# Substitutions in a minibinder against a DUF3887 protein

The target was a DUF3887 domain-containing protein from Gammaproteobacteria.

Target sequence: MNNKWLILLLTLLCGNAQAFQPSIEIIEQFDDVKLVAFINESDLKDYPLWQPLKEAPPLSIKSAIQAIQDQYAASHDVLIANAVSEIELRKIDRHADYWHYLVKIKSDASNNTKFQVYIVLMSGKVIPALIETESYK

Starting binder: QRRRFRIGGNAYDVRLERRRRGERSRIIIDFYVDDDDDDADEILDLALERVFLIARGYNINDFIISIRLRRRRRRRR

All structures and changes in binding described here were computed, not measured.

## Trial 1: S66H and R76H

Binder S66, on strand 4, hydrogen-bonded to target E86, while loop residue R76 had no stable contact. Once both histidines were in the sequence, predicted affinity was higher. H66 kept the hydrogen bond and also lay against target E88, and binder E42 gained a salt bridge to target K62. Since H76 made no lasting contact, H66 seemed the likelier cause, though neither was tested alone. Both were carried forward.

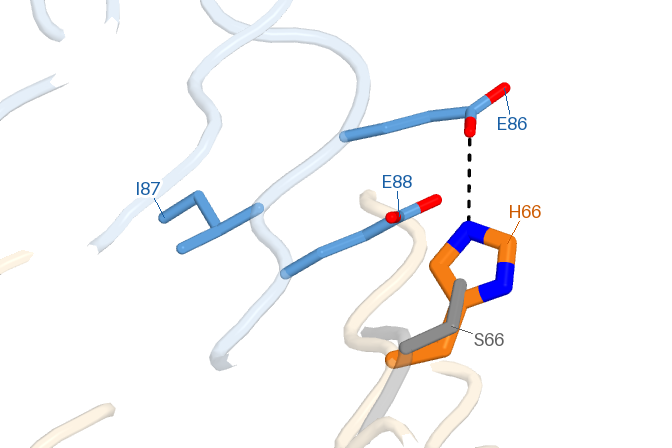
S66H beside target E86, I87 and E88, with the old side chain gray, the new one orange and target residues blue. Dashes in these pictures mark polar contacts in a single prediction; some don't hold up in repeat predictions, and the text doesn't count them.

## Trial 2: R19P and H66R

Binder R19 sat in a loop without a steady partner, and H66 touched target E86 and E88. With these substitutions in place, modelled binding was worse than for the best design so far. R66 formed salt bridges with both glutamates, but binder R26 lost its bridge to E88. The arginines may have competed, or P19, also out of contact, may have strained its loop.

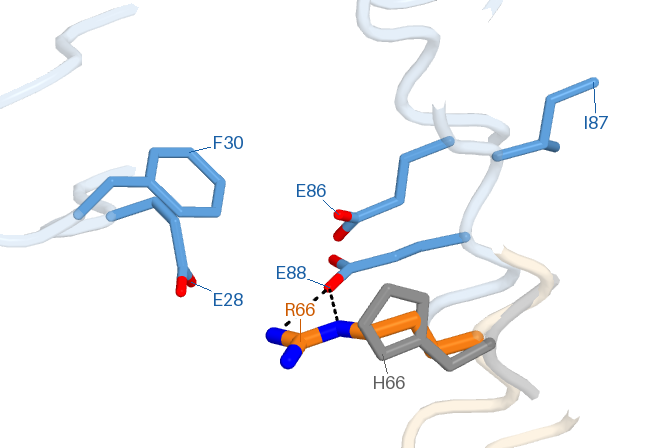
H66R near target E28, F30, E86, I87 and E88.

## Trial 3: R71W

Binder R71, on strand 4, hydrogen-bonded to the backbone of target A81, N82 and V84 and rested on N82. The variant's computed affinity appeared lower than that of the best design so far. W71 retained the N82 packing and only the V84 bond. Arginine can donate to several backbone carbonyls at once, which tryptophan's lone ring NH probably could not match.

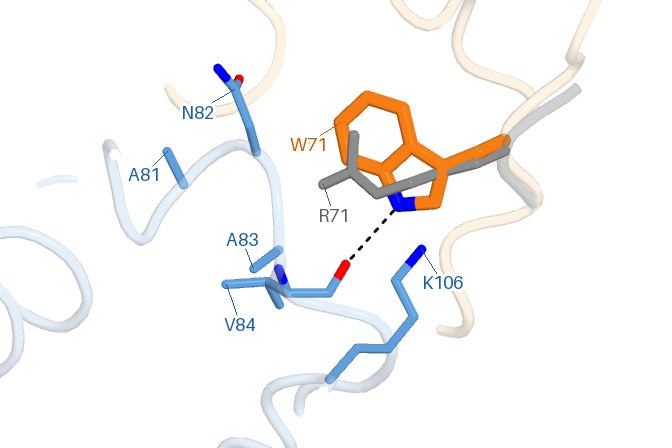
R71W near target A81, N82, A83, V84 and K106.

## Trial 4: D45N and R73Q

Binder D45, on helix 1, touched target S60 and I61 and hydrogen-bonded to the backbone of I61 and K62. Binder loop residue R73 had no regular contact. Predicted binding deteriorated relative to the best design so far. N45 only grazed target I61, and Q73 stayed free. Aspartate suits the exposed backbone NH groups at the start of a helix, so its loss was the more plausible cause.

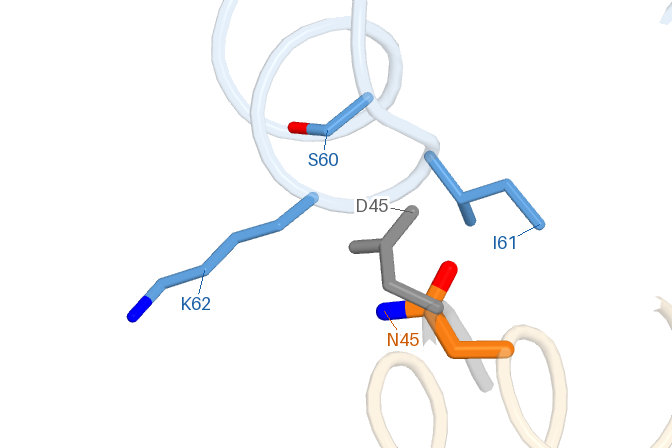
D45N beside target S60, I61 and K62.

## Trial 5: R24W

Binder loop residue R24 lay near the like-charged target R90. The mutant was expected to bind just as the best design so far did, and was not kept. W24 found no stable partner, and the repulsion it removed was probably minor.

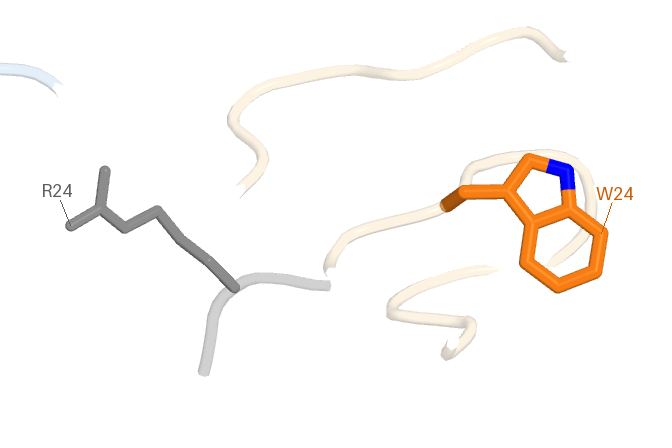
R24W, with the old binder laid onto the new pose and no target residue near enough to draw.

## Trial 6: L44W

Binder L44, on helix 1, rested against target I61. The sequence containing L44W bound with about the same predicted tightness and was set aside. W44 spread across target I61, I65 and V84 through I87, but binder L69 lost its packing on target V84 and S85. The ring seemingly took over surface that was already covered.

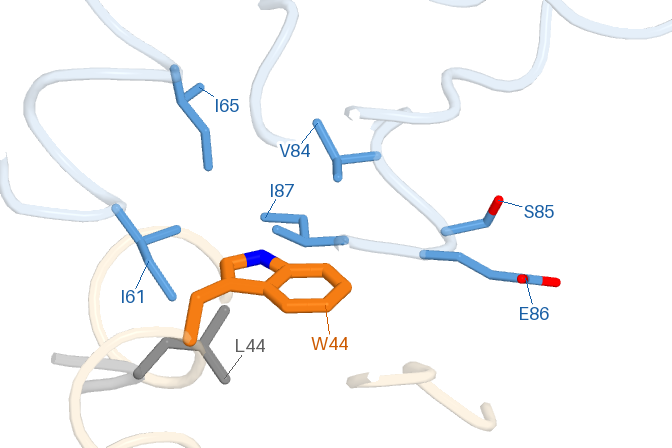
L44W among target I61, I65, V84, S85, E86 and I87.

## Trial 7: F63M

Binder F63, on strand 4, only brushed target L89 and W99. Once methionine replaced it, predicted affinity fell below that of the best design so far. M63 made the same faint contacts, so these did not explain the drop. Farther away, binder D45 lost packing and its bond to the target K62 backbone, perhaps reflecting a shifted pose.

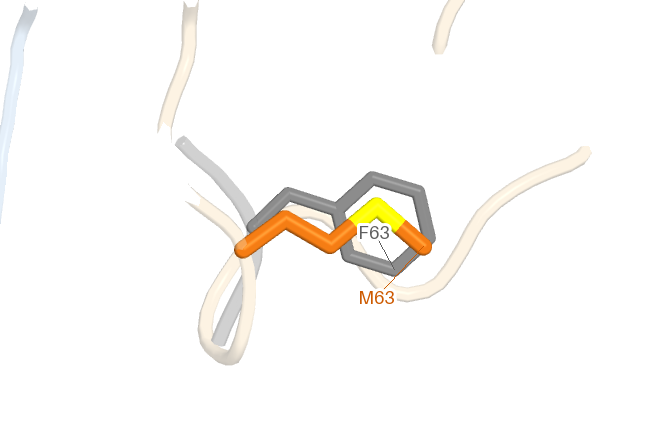
F63M, with no target residue near enough to draw.

## Trial 8: N61A and L69I

Binder loop residue N61 skimmed target P52, K91 and W99. Binder L69, on strand 4, packed against target V84 and S85 and paired with the S85 backbone. With both substitutions in place, the modelled target was engaged about as well as by the best design so far, which was retained. I69 preserved leucine's contacts, suggesting that either branched hydrophobe fitted. A61 remained peripheral.

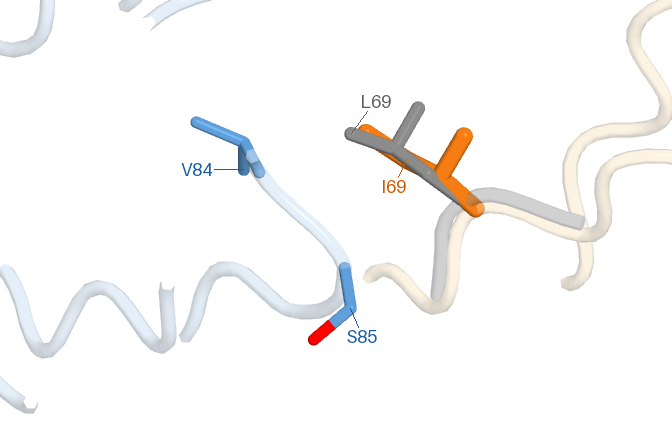
L69I beside target V84 and S85.

## Trial 9: L44R and L69R

Binder L44 covered target I61, and L69 covered target V84 and S85. This variant's computed affinity came out far lower than that of the best design so far. R44 still reached I61, but R69 lost both the packing and the backbone pairing. Placing charges against this largely nonpolar patch was probably costly, though their shares could not be separated.

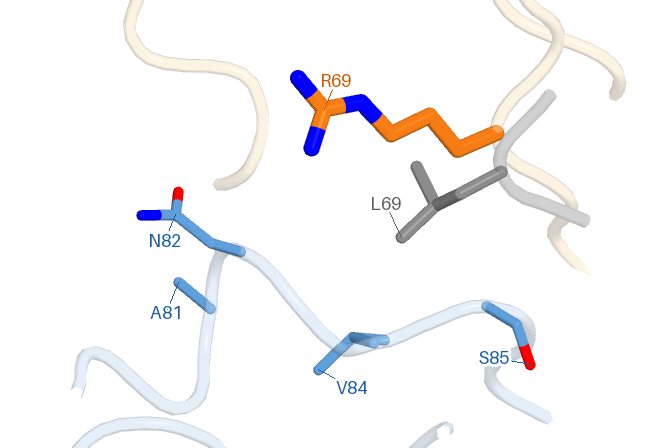
L69R near target A81, N82, V84 and S85.

## Trial 10: N61W and R71Q

Binder N61 lightly touched target P52, K91 and W99, while R71 held the backbone of target A81, N82 and V84. Predicted binding weakened against the best design so far. W61 merely grazed target K91, and Q71 gave up the backbone bonds for a faint contact with target K106. Shorter and uncharged, glutamine probably could not span arginine's site, although W61 may also have mattered.

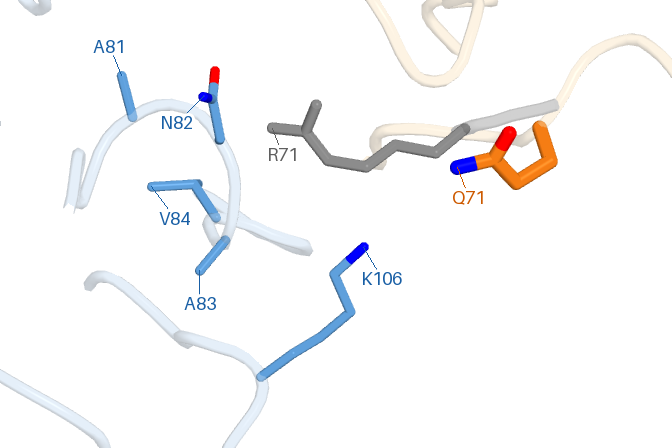
R71Q near target A81, N82, A83, V84 and K106.

## Trial 11: R26E and R71Q

Binder R26, on strand 3, formed a salt bridge with target E88 close to target R90, and R71 bonded to the target backbone around N82. The mutant was expected to bind far less avidly than the best design so far. Neither new residue held a contact. The drop exceeded that in trial 10, which shared R71Q, suggesting an added cost from reversing the charge facing E88.

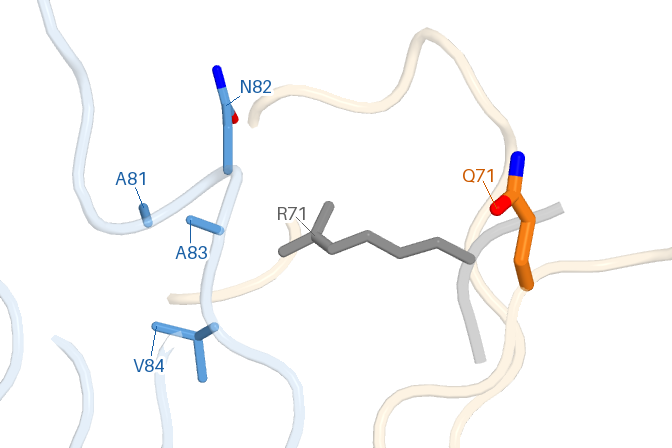
R71Q near target A81, N82, A83 and V84.

## Trial 12: L44F

Binder L44 touched only target I61. The sequence containing L44F was predicted to bind about as tightly as the best design so far and was not adopted. F44 additionally reached target V84, E86 and I87, but binder E42 lost its salt bridge and D45 its bond to the target I61 backbone. Gains and losses may have cancelled.

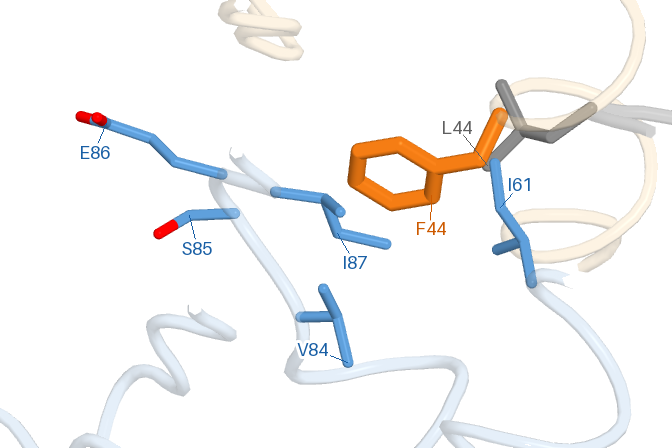
L44F among target I61, V84, S85, E86 and I87.

## Trial 13: E49V and N61D

Binder E49, on helix 1, had no steady partner, and N61 lay loosely by target P52, K91 and W99. Once both were replaced, predicted affinity was far below that of the best design so far. V49 met target L53, D61 made no lasting contact, and binder F52 and I60 lost their packing on target L53 and P52, respectively. Disturbed packing along that target loop might explain the drop, but neither substitution was isolated.

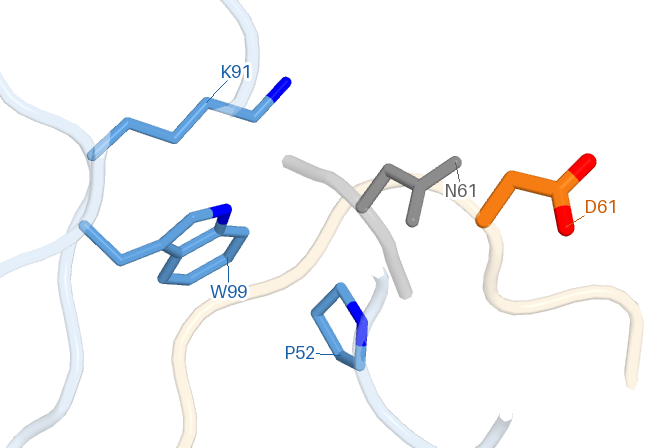
N61D near target P52, K91 and W99.

## Trial 14: D41F

Binder D41, on helix 1, lay against target K62 and A81. With D41F in place, the target was predicted to be engaged better than by the best design so far. F41 kept those contacts and added target I65, V84 and I87, while binder A55 and R56 gained packing on target L53. A nonpolar ring probably suited this hydrophobic patch better than a carboxylate, which is costly to bury. D41F was carried forward.

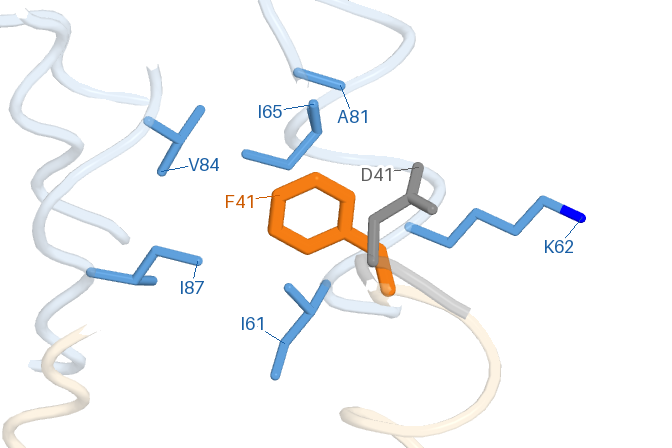
D41F among target I61, K62, I65, A81, V84 and I87.

## Trial 15: L44F

Binder L44, now a helical turn from F41, still touched target I61. The variant's computed affinity was far lower than that of the best design so far. F44 reached only I61, while binder F41 lost its contact with target K62. The same substitution had been neutral in trial 12, so the rings probably competed for the space over target V84 and I87.

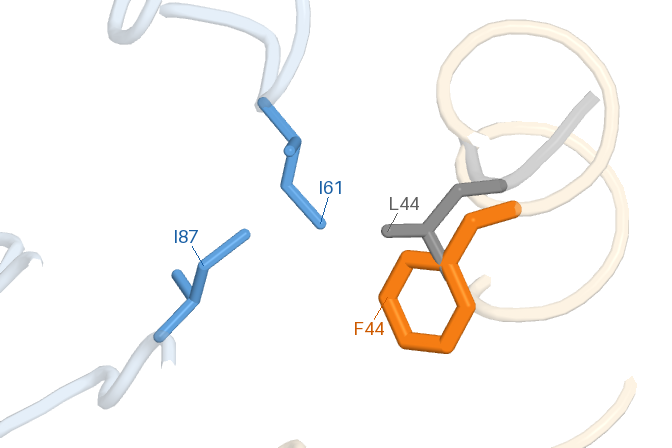
L44F beside target I61 and I87.

## Trial 16: L48Y and R71W

Binder L48, on helix 1, rested on target P57, and R71 bonded to the backbone of target A81, N82 and V84. Predicted binding held steady, and the best design so far stayed in place. Y48 covered target A56, P57 and I61. W71 lay against A81 and N82 but kept only the V84 bond. The extra packing may have offset the hydrogen bonds lost here, as they had been lost in trial 3.

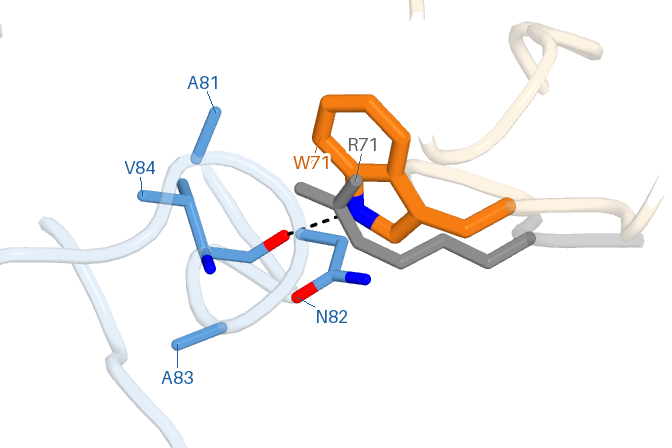
R71W beside target A81, N82, A83 and V84.

## Trial 17: E42V and L69S

Binder E42, on helix 1, formed a salt bridge with target K62, and L69 covered target V84, S85 and I87. The mutant was expected to bind less avidly than the best design so far. V42 still touched K62 but could not pair with its charge. S69 lost both packing and backbone pairing, and binder R71 lost its bonds to target A81 and N82. Small, polar serine may have loosened this end of the strand, though V42 could also have contributed.

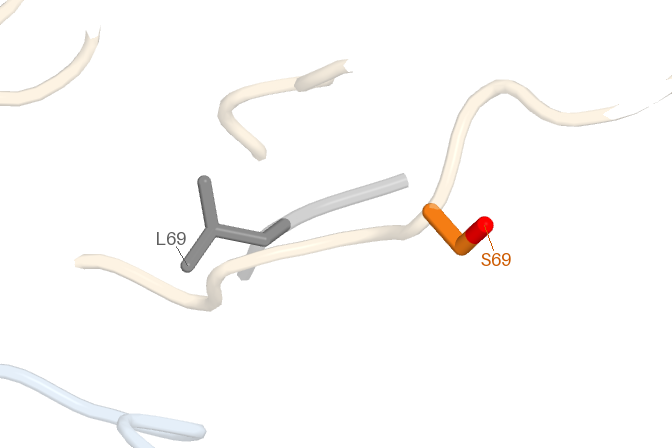
L69S, with the old binder laid onto the new pose and no target residue near enough to draw.

## The resulting design

The best design overall carried D41F, S66H and R76H. It was predicted to bind far better than the starting binder, with a confidently modelled interface.

Final sequence: QRRRFRIGGNAYDVRLERRRRGERSRIIIDFYVDDDDDDAFEILDLALERVFLIARGYNINDFIIHIRLRRRRRRHR

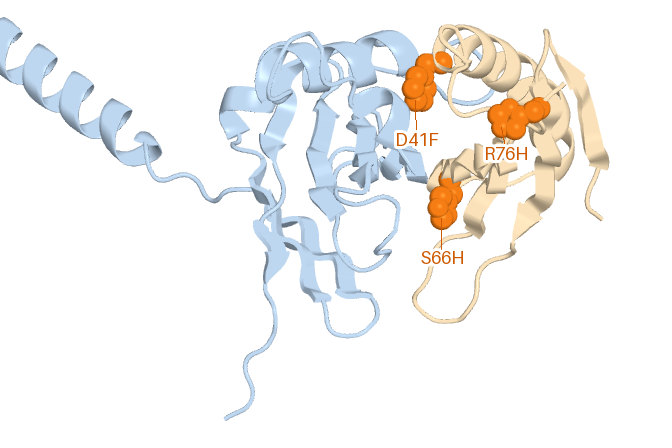
The final complex, with the target pale blue, the binder pale orange and side chains that differ from the start as orange spheres.

## What the predictions favored

The predictions favored pairing the backbone of binder I65, I67 and L69 with target L89, I87 and S85. Along that binder strand, they favored leucine or isoleucine at 69, histidine at 66, and arginine at 71 to reach the target backbone. Binder R26 supplied a positive charge opposite target E88.

On binder helix 1, they favored phenylalanine at 41 against target I65, V84 and I87, with leucine beside it at 44. Acidic residues at 42 and 45 complemented target K62 and the nearby backbone, while binder F52 covered target W50 and L53.

The single substitutions to avoid were phenylalanine at 44 alongside F41, methionine at 63 and, on its own, tryptophan at 71. Paired substitutions argued less directly against arginine or serine at 69, glutamine at 71, charge reversal at 26, loss of the acids at 42 or 45, and E49V combined with N61D.